Mutating a minibinder against the protease Prp

The target is the ribosomal-processing cysteine protease Prp from Bacillota.

Target sequence: MITVTKTPGKLTVSGHAGYAERGKDIVCEAVTSQVQTLTASIGQLAHDKPVFSLSSGFYELSLEELGDKSLFLVSAFMVGMRLLQDGYPEHVKVI

Starting binder sequence: SKRDELKKKVQARKEELVKNHGEKGDLKGFLSFVEGVIEEVDASDEDLEKLVNALDKFVEADFNDDPEAEKKAAKEYQDAFLKVFN

Backbone model:
């Protein structure tokens, strides 16, 4: 299961899909792509410098120094994650 | 062209992943994203090459179950990512 958590200071995406099911692989691919798109868009569209870290099954973005455009992009990302939770409730949980 | 070479390298890793390592959706997500970056993002060939090479090391570390190599490659990827997008 992939867990998406947002606090005032950080966005965290954690969990590992593994090889258990084809549907899990598709969801993990979508989440990873959207995380990368968010991070790139903060730089290219909002012109903020994203402070983030990643490893296998883990992504964290600092929200502390992001401007309004970047926070709007984070809100758009959260819409995408809630849509994935609706479509794949056994694989994605937004907390 | 350099971009064509980098795109083919990423595509070859995607094929290897599916054929030999099962469906690793997170790795496929990284590879598909970078494939799109090569196609669409205005960055130097040097910066794109660093990004692709770091991704390749990250994928290889995963294939080998090498967490220390994975951490090193992830850091290289983060640094190259910032060069491309900032």
């Amino acid at each position: 299961m992939i867990t998406v958590t947002k606090t005032p200071g950080k966005l965290t995406v954690s969990g590992h899909a593994g090889y258990a099911e084809r549907g899990k692989d598709i969801v993990c691919e979508a989440v990873t792509s959207q995380v990368q798109t968010l991070t790139a868009s903060i730089g290219q569209l909002a012109h903020d410098k994203p402070v983030f870290s990643l490893s296998s099954g883990f992504y964290e973005l600092s929200l502390e120094e992001l401007g309004d455009k970047s926070l709007f992009l984070v809100s758009a990302f959260m819409v995408g994650m809630r849509l994935l939770q609706d479509g794949y409730p056994e694989h994605v949980k937004v907390i | 062209s350099k971009r064509d070479e980098l795109k083919k390298k990423v595509q070859a890793r995607k094929e290897e992943l599916v054929k030999n390592h099962g469906e690793k959706g997170d790795l496929k997500g990284f590879l598909s994203f970078v494939e799109g970056v090569i196609e669409e993002v205005d960055a130097s060939d040097e910066d794109l090459e660093k990004l692709v090479n770091a991704l390749d090391k990250f994928v290889e570390a995963d294939f080998n179950d090498d967490p220390e190599a994975e951490k090193k490659a992830a850091k290289e990827y983060q640094d190259a990512f910032l060069k491309v997008f900032n």

All structures and outcomes here are computed predictions, not laboratory measurements.

The starting design is the reference until a mutation improves on it and is kept. What happens on changing binder phenylalanine 85 to tyrosine, in the fourth helix, where the ring rests on target Ala40 and Gln44?

Prediction: The modelled interaction gets weaker, and the binder can no longer be placed reliably. Tyrosine adds only a hydroxyl, which may be hard to accommodate near the target's nonpolar Ala40.

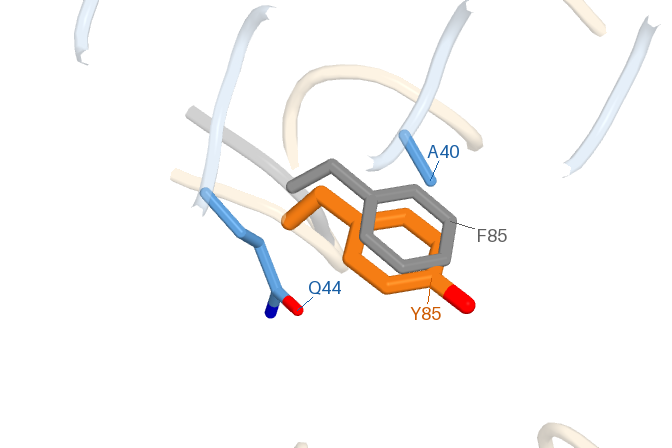
Phenylalanine 85 to tyrosine, with the old side chain gray, the new one orange, and target Ala40 and Gln44 blue. Dashes in these pictures mark polar contacts in a single prediction; the text goes by what most predictions agree on, which may be fewer bonds.

Binder Tyr77, on the same helix, hydrogen-bonds to target Gln36 and lies against Leu54. What follows from mutating tyrosine 77 to glutamate?

Prediction: A large predicted loss, with no dependable binding arrangement. Glutamate can accept hydrogen bonds, but a short, charged side chain probably cannot replace a ring that covers a leucine while reaching a polar partner.

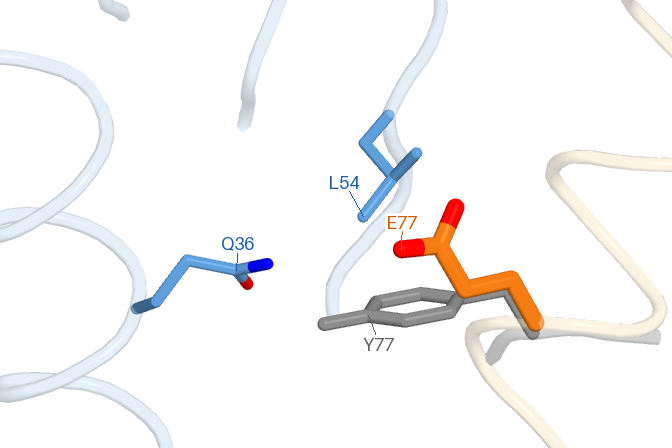
Tyrosine 77 to glutamate, overlaid on the reference pose, with target Gln36 and Leu54.

How does the binder fare with phenylalanine 85 to methionine, replacing the ring that meets target Ala40 and Gln44?

Prediction: It is a far poorer predicted binder, and its position is uncertain. Methionine is also hydrophobic, so the flat, rigid shape of phenylalanine seems to matter.

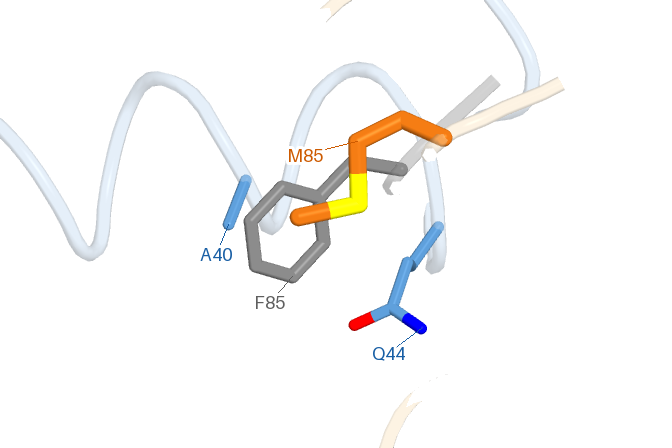
Phenylalanine 85 to methionine, beside target Ala40 and Gln44.

Ala74, in the binder's fourth helix, touches target Leu54. What does alanine 74 to arginine do?

Prediction: The variant underperforms in silico, and its contacts cannot be read with confidence. A long, charged side chain is plausibly a poor fit where a methyl group met a leucine.

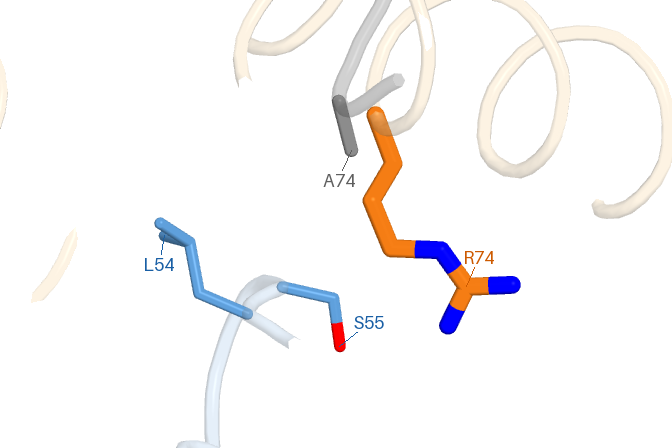
Alanine 74 to arginine, near target Leu54 and Ser55.

In the binder's second helix, Lys28 lies against target Glu29. What is the effect of lysine 28 to phenylalanine?

Prediction: Modelled binding is about the same, so the reference stays. The ring also rests on Glu29, while binder Glu23 parts from target Asp25 and binder Asn86 stops leaning on target Lys49. The lysine's charge apparently contributes little, despite its acidic neighbor.

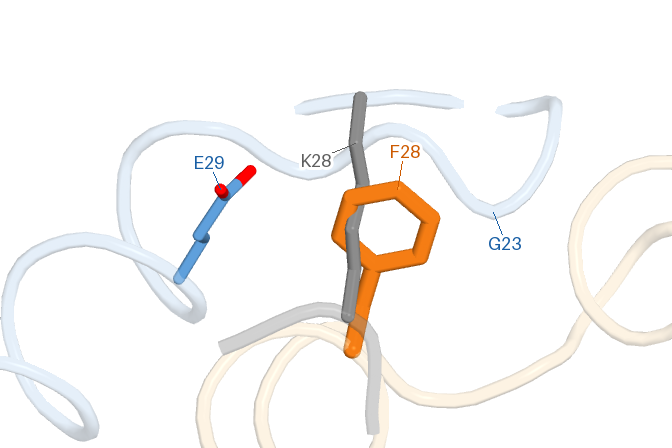
Lysine 28 to phenylalanine, with target Gly23 and Glu29.

Further along that helix, binder Phe33 presses against target Gln36. What comes of phenylalanine 33 to valine?

Prediction: This is expected to be a much weaker binder, with no trustworthy placement. Valine is probably too short to reach the target helix as the ring does, and its branching close to the backbone is less favorable in a helix.

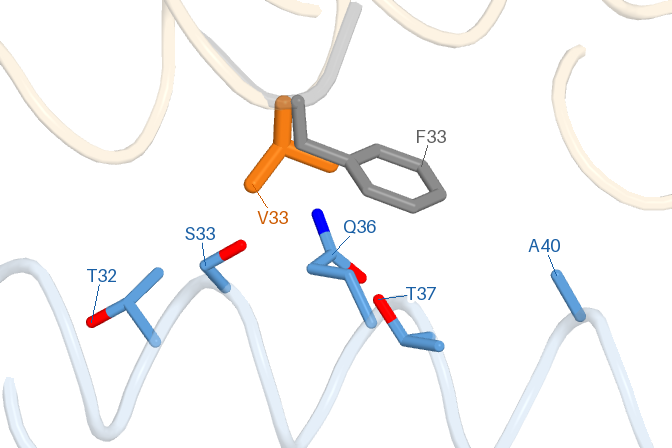
Phenylalanine 33 to valine, overlaid on the reference pose, with target Thr32, Ser33, Gln36, Thr37 and Ala40.

Phe58, in the binder's third helix, only grazes target Ser55 and Ser56. How does phenylalanine 58 to serine turn out?

Prediction: The modelled interaction gets much weaker, and the complex is poorly defined. Such light contacts do not explain the drop. The ring may help hold the binder's own helices together, which a small polar residue would do poorly.

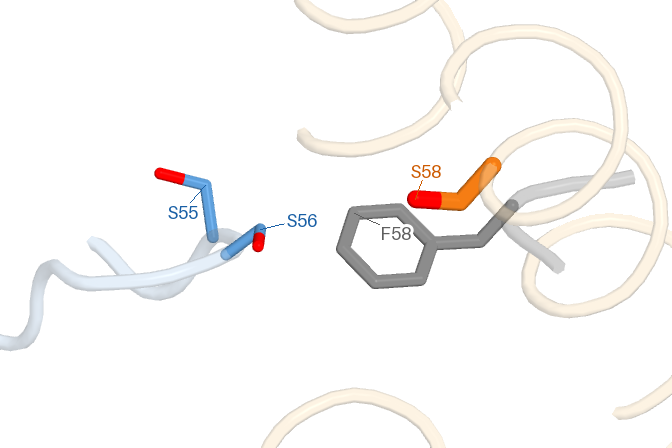
Phenylalanine 58 to serine, near target Ser55 and Ser56.

What if the binder ring lying on target Gln36 gives way to a small side chain with a hydroxyl, through phenylalanine 33 to threonine?

Prediction: The predicted loss is large, and no clear binding geometry emerges. Threonine is shaped much like valine, and its hydroxyl does not appear to make up for the missing ring.

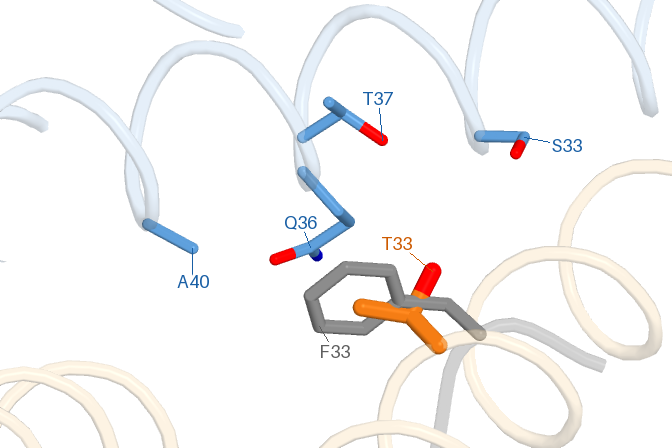
Phenylalanine 33 to threonine, with target Ser33, Gln36, Thr37 and Ala40.

And phenylalanine 33 to asparagine, which puts an amide at the binder position facing target Gln36?

Prediction: This too is a far poorer predicted binder, without a settled position. Two amides could in principle hydrogen-bond, but the glutamine seems to serve here as a surface for a broad ring to lie on.

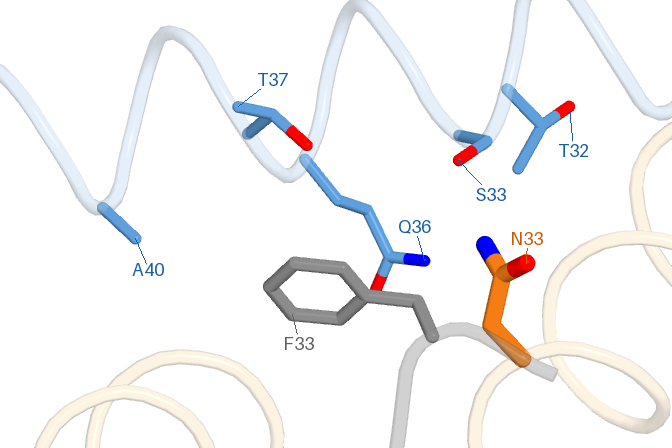
Phenylalanine 33 to asparagine, with target Thr32, Ser33, Gln36, Thr37 and Ala40.

Gln78, in the binder's fourth helix, contacts Phe52 and Leu54 on a target strand and hydrogen-bonds to the Leu54 backbone. What does glutamine 78 to tryptophan bring?

Prediction: The design underperforms badly in silico, leaving its new contacts unknown. A slender amide suits the exposed backbone of a strand, and the bulky indole probably cannot form the same bond in the same space.

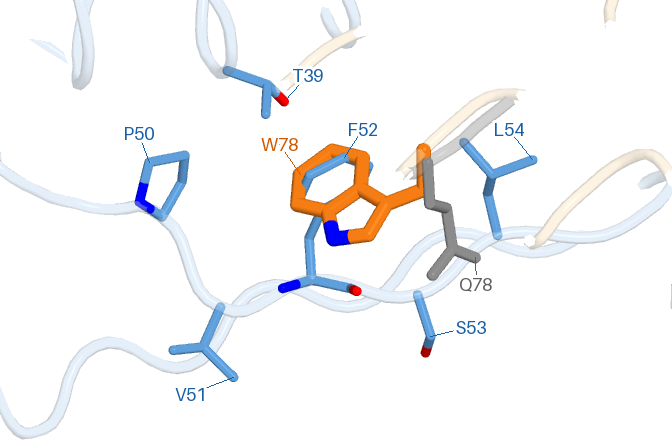
Glutamine 78 to tryptophan, overlaid on the reference pose, with target Thr39 and Pro50 through Leu54.

One turn along, binder Phe81 sits among target Thr39, Ala40 and Phe52. What is the result of phenylalanine 81 to tryptophan?

Prediction: Much weaker binding is expected, and the binder's placement becomes doubtful. The space between the target's helix and strand likely fits a single ring and is crowded by a fused pair.

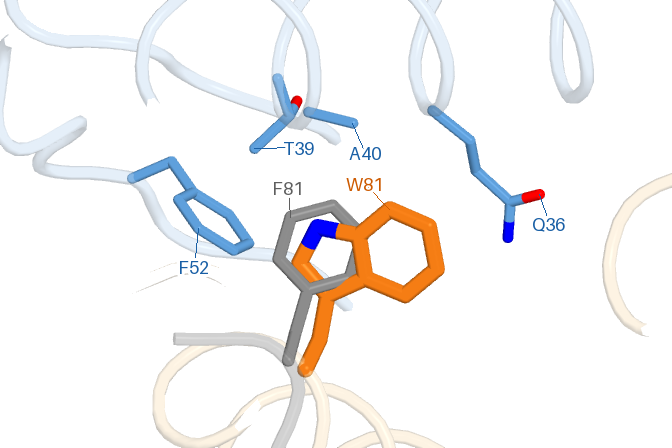
Phenylalanine 81 to tryptophan, among target Gln36, Thr39, Ala40 and Phe52.

Gly25, at the start of the binder's second helix, shares a backbone-to-backbone hydrogen bond with target Glu29. How does glycine 25 to alanine compare with the reference?

Prediction: It gives a predicted loss, with no reliable picture of the complex. Alanine has the same backbone bonding groups, so the likelier trouble is a methyl group that obstructs close approach or restricts the local conformation.

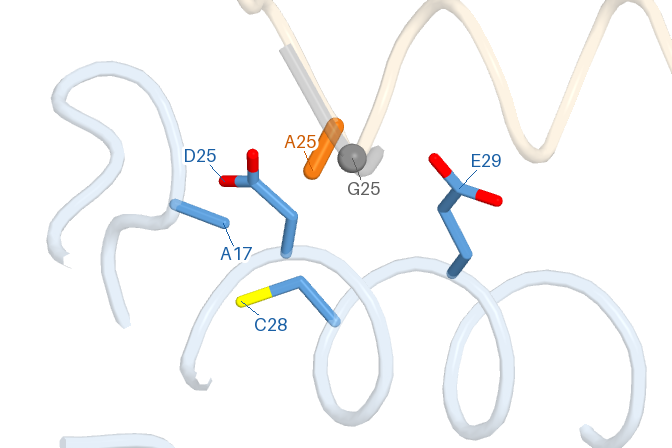
Glycine 25 to alanine, near target Ala17, Asp25, Cys28 and Glu29.

What happens when phenylalanine 85 to glutamate places a charge where the binder meets target Ala40 and Gln44?

Prediction: The modelled interaction gets far weaker, and its geometry is unresolved. Together with the tyrosine and methionine trials, this suggests that the patch prefers a wholly nonpolar ring. The starting design is still the reference.

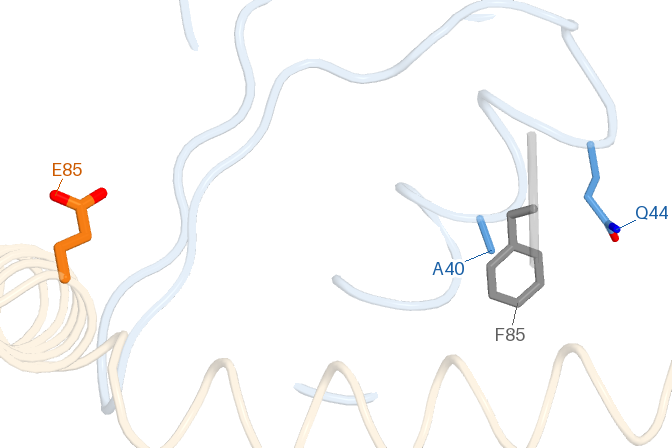
Phenylalanine 85 to glutamate, overlaid on the reference pose, with target Ala40 and Gln44.

Gly22 lies in the loop before the binder's second helix and has no consistent target contact. What follows from glycine 22 to proline?

Prediction: A predicted gain, and this variant becomes the reference. Pro22 itself only brushes target Asp25. Binder Glu23, however, leaves that like-charged residue, settles on target Tyr19 and forms a backbone hydrogen bond with target Ala20, while binder Asp26 gains a hydrogen bond to target Thr32. Proline may stiffen the loop in a shape that positions its neighbors better.

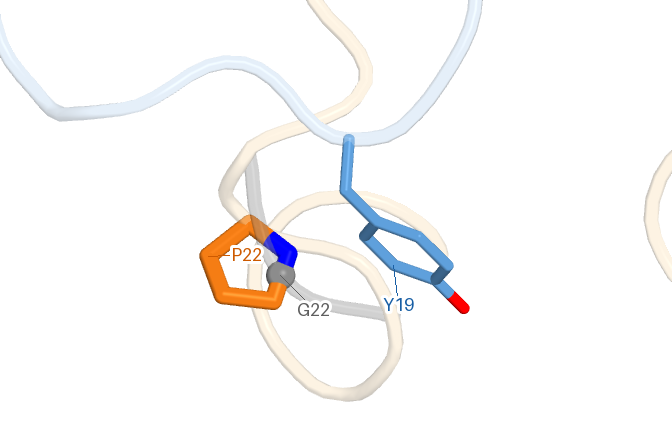
Glycine 22 to proline, with target Tyr19.

With Pro22 in place, what does phenylalanine 33 to valine do at the binder's contact with target Gln36?

Prediction: Once again the variant is a much poorer predicted binder that cannot be positioned with confidence, so Phe33 stays. The altered loop apparently does not relieve the need for this ring.

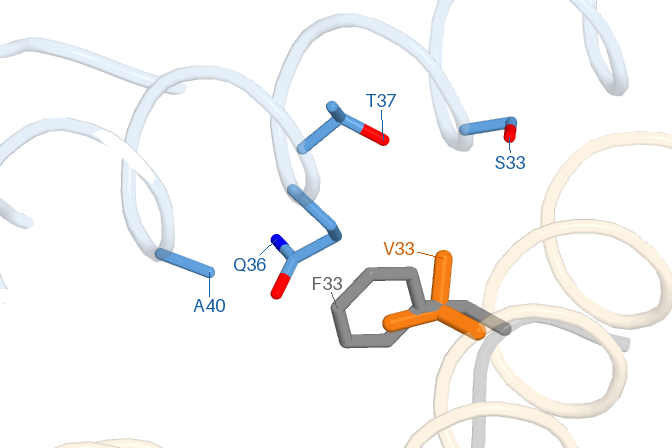
Phenylalanine 33 to valine, beside target Ser33, Gln36, Thr37 and Ala40.

Asp62, in the binder's third helix, makes glancing contact with target Ser56. How does aspartate 62 to asparagine fare?

Prediction: It outperforms the reference in silico and is carried forward with Pro22. Asn62 still only skims Ser56, but binder Asp26 now hydrogen-bonds to that serine and leaves target His16. Binder Glu23 trades its contacts with target Tyr19 and Ala20 for a backbone hydrogen bond to target Gly23. Removing one negative charge near Ser56 may make it easier for the negative Asp26 to approach.

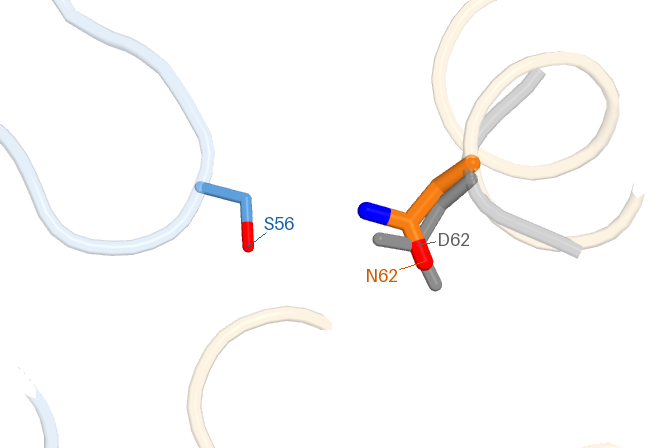
Aspartate 62 to asparagine, next to target Ser56.

In this reference, binder Phe33 rests on both Gln36 and Thr37 of the target. What is the effect of phenylalanine 33 to tyrosine?

Prediction: The predicted loss is large, and the mutation is dropped. Tyr33 keeps both contacts and also reaches target Ser33. Elsewhere, binder Tyr77 no longer lies against target Gln36, and the backbone hydrogen bonds from binder Glu23 and Gly25 to target Gly23 and Glu29 disappear. The added hydroxyl may crowd a snug site or be costly to bury, so being aromatic seems not to be enough.

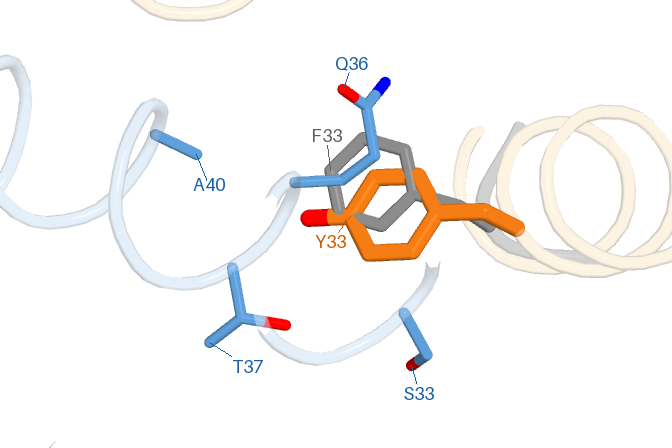
Phenylalanine 33 to tyrosine, with target Ser33, Gln36, Thr37 and Ala40.

Val37, in the binder's second helix, makes no lasting contact with the target. What comes of valine 37 to alanine?

Prediction: The modelled interaction gets stronger, and Ala37 joins the reference. It makes no regular target contact either, but binder Asp26 now nestles against target His16 and Ala17. The backbone hydrogen bonds of binder Glu23 and Gly25 to the target vanish here too, which suggests they are dispensable. The contacts do not clearly explain the gain. Alanine favors helices and may let the binder's fold settle differently.

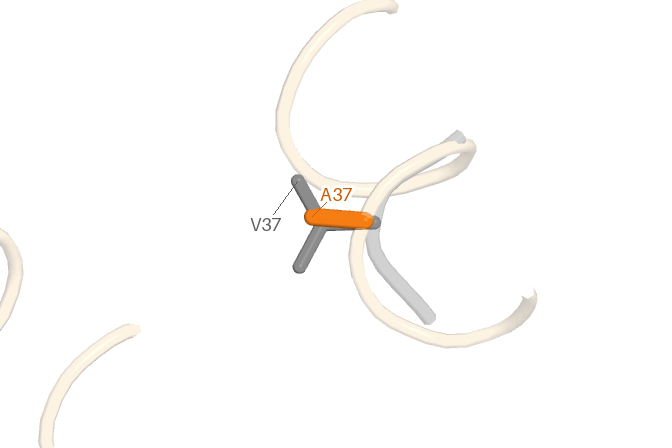
Valine 37 to alanine, with no target residue near enough to be drawn.

Binder Lys28 still lies against target Glu29. What does lysine 28 to methionine, an uncharged side chain of similar length, do?

Prediction: Expected binding is essentially unchanged, and the reference keeps its lysine. Met28 maintains the Glu29 contact, and binder Gln78 gains a hydrogen bond to the backbone of target Phe52. Binder Asp26 lifts off target His16 and Ala17, as binder Phe58 does from target Ser56. As in the phenylalanine trial, position 28 seems not to need a charge.

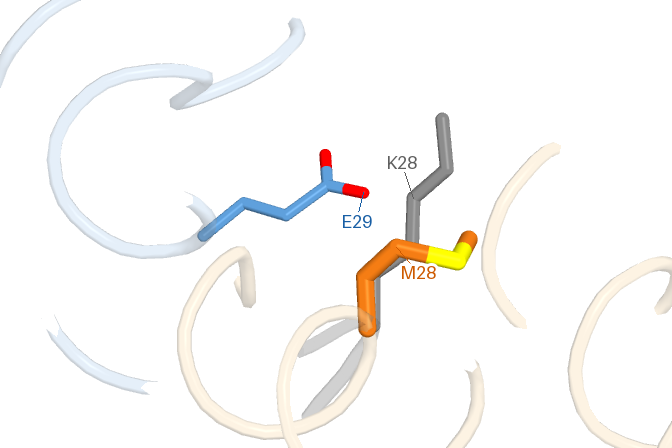
Lysine 28 to methionine, beside target Glu29.

The best design overall combines glycine 22 to proline, aspartate 62 to asparagine and valine 37 to alanine. It is a far better predicted binder than the start, and its interface is modelled with confidence.

Final binder sequence: SKRDELKKKVQARKEELVKNHPEKGDLKGFLSFVEGAIEEVDASDEDLEKLVNALDKFVEANFNDDPEAEKKAAKEYQDAFLKVFN

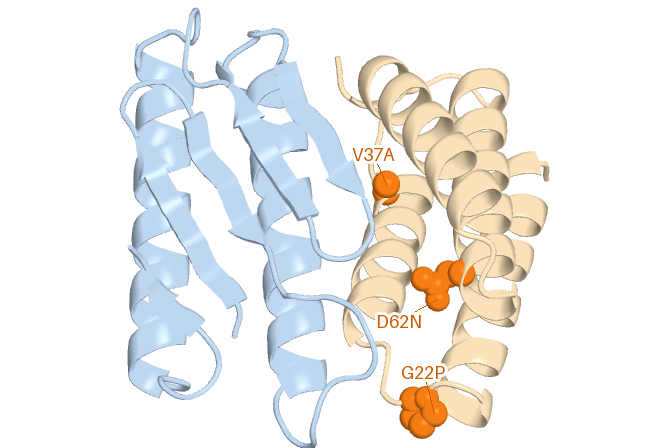
The final complex, with the target pale blue, the binder pale orange and the side chains that differ from the start as orange spheres.

What, then, does Prp want from a binder? The predictions favor aromatic rings of closely matched size along the target helix from Thr32 to Gln44 and the neighboring strand. Binder Phe33 covers target Gln36 and Thr37, Phe81 fits among target Gln36, Thr39, Ala40 and Phe52, and Phe85 meets target Ala40 and Gln44. They also favor side chains that both pack and hydrogen-bond: binder Tyr77 bonds to target Gln36, and binder Gln78 to the backbone of target Leu54. Binder Phe30 and Leu82 add nonpolar contacts, and Asp26 bonds to target Thr32, Ser56 and the Gly57 backbone, though no trial tests these three binder positions.

Around this core, the predictions prefer the binder to keep small residues at Gly25 and Ala74 and the ring of Phe58, while position 28 accepts lysine, phenylalanine or methionine. They disfavor shrinking or enlarging the central rings, giving them a hydroxyl or replacing them with polar or charged groups, and putting a bulky ring in place of Gln78. Every predicted gain comes from the edge of the interface or beyond it, through a loop proline at 22, a neutral amide at 62 and a small helical residue at 37, probably by helping other binder residues sit better on the target.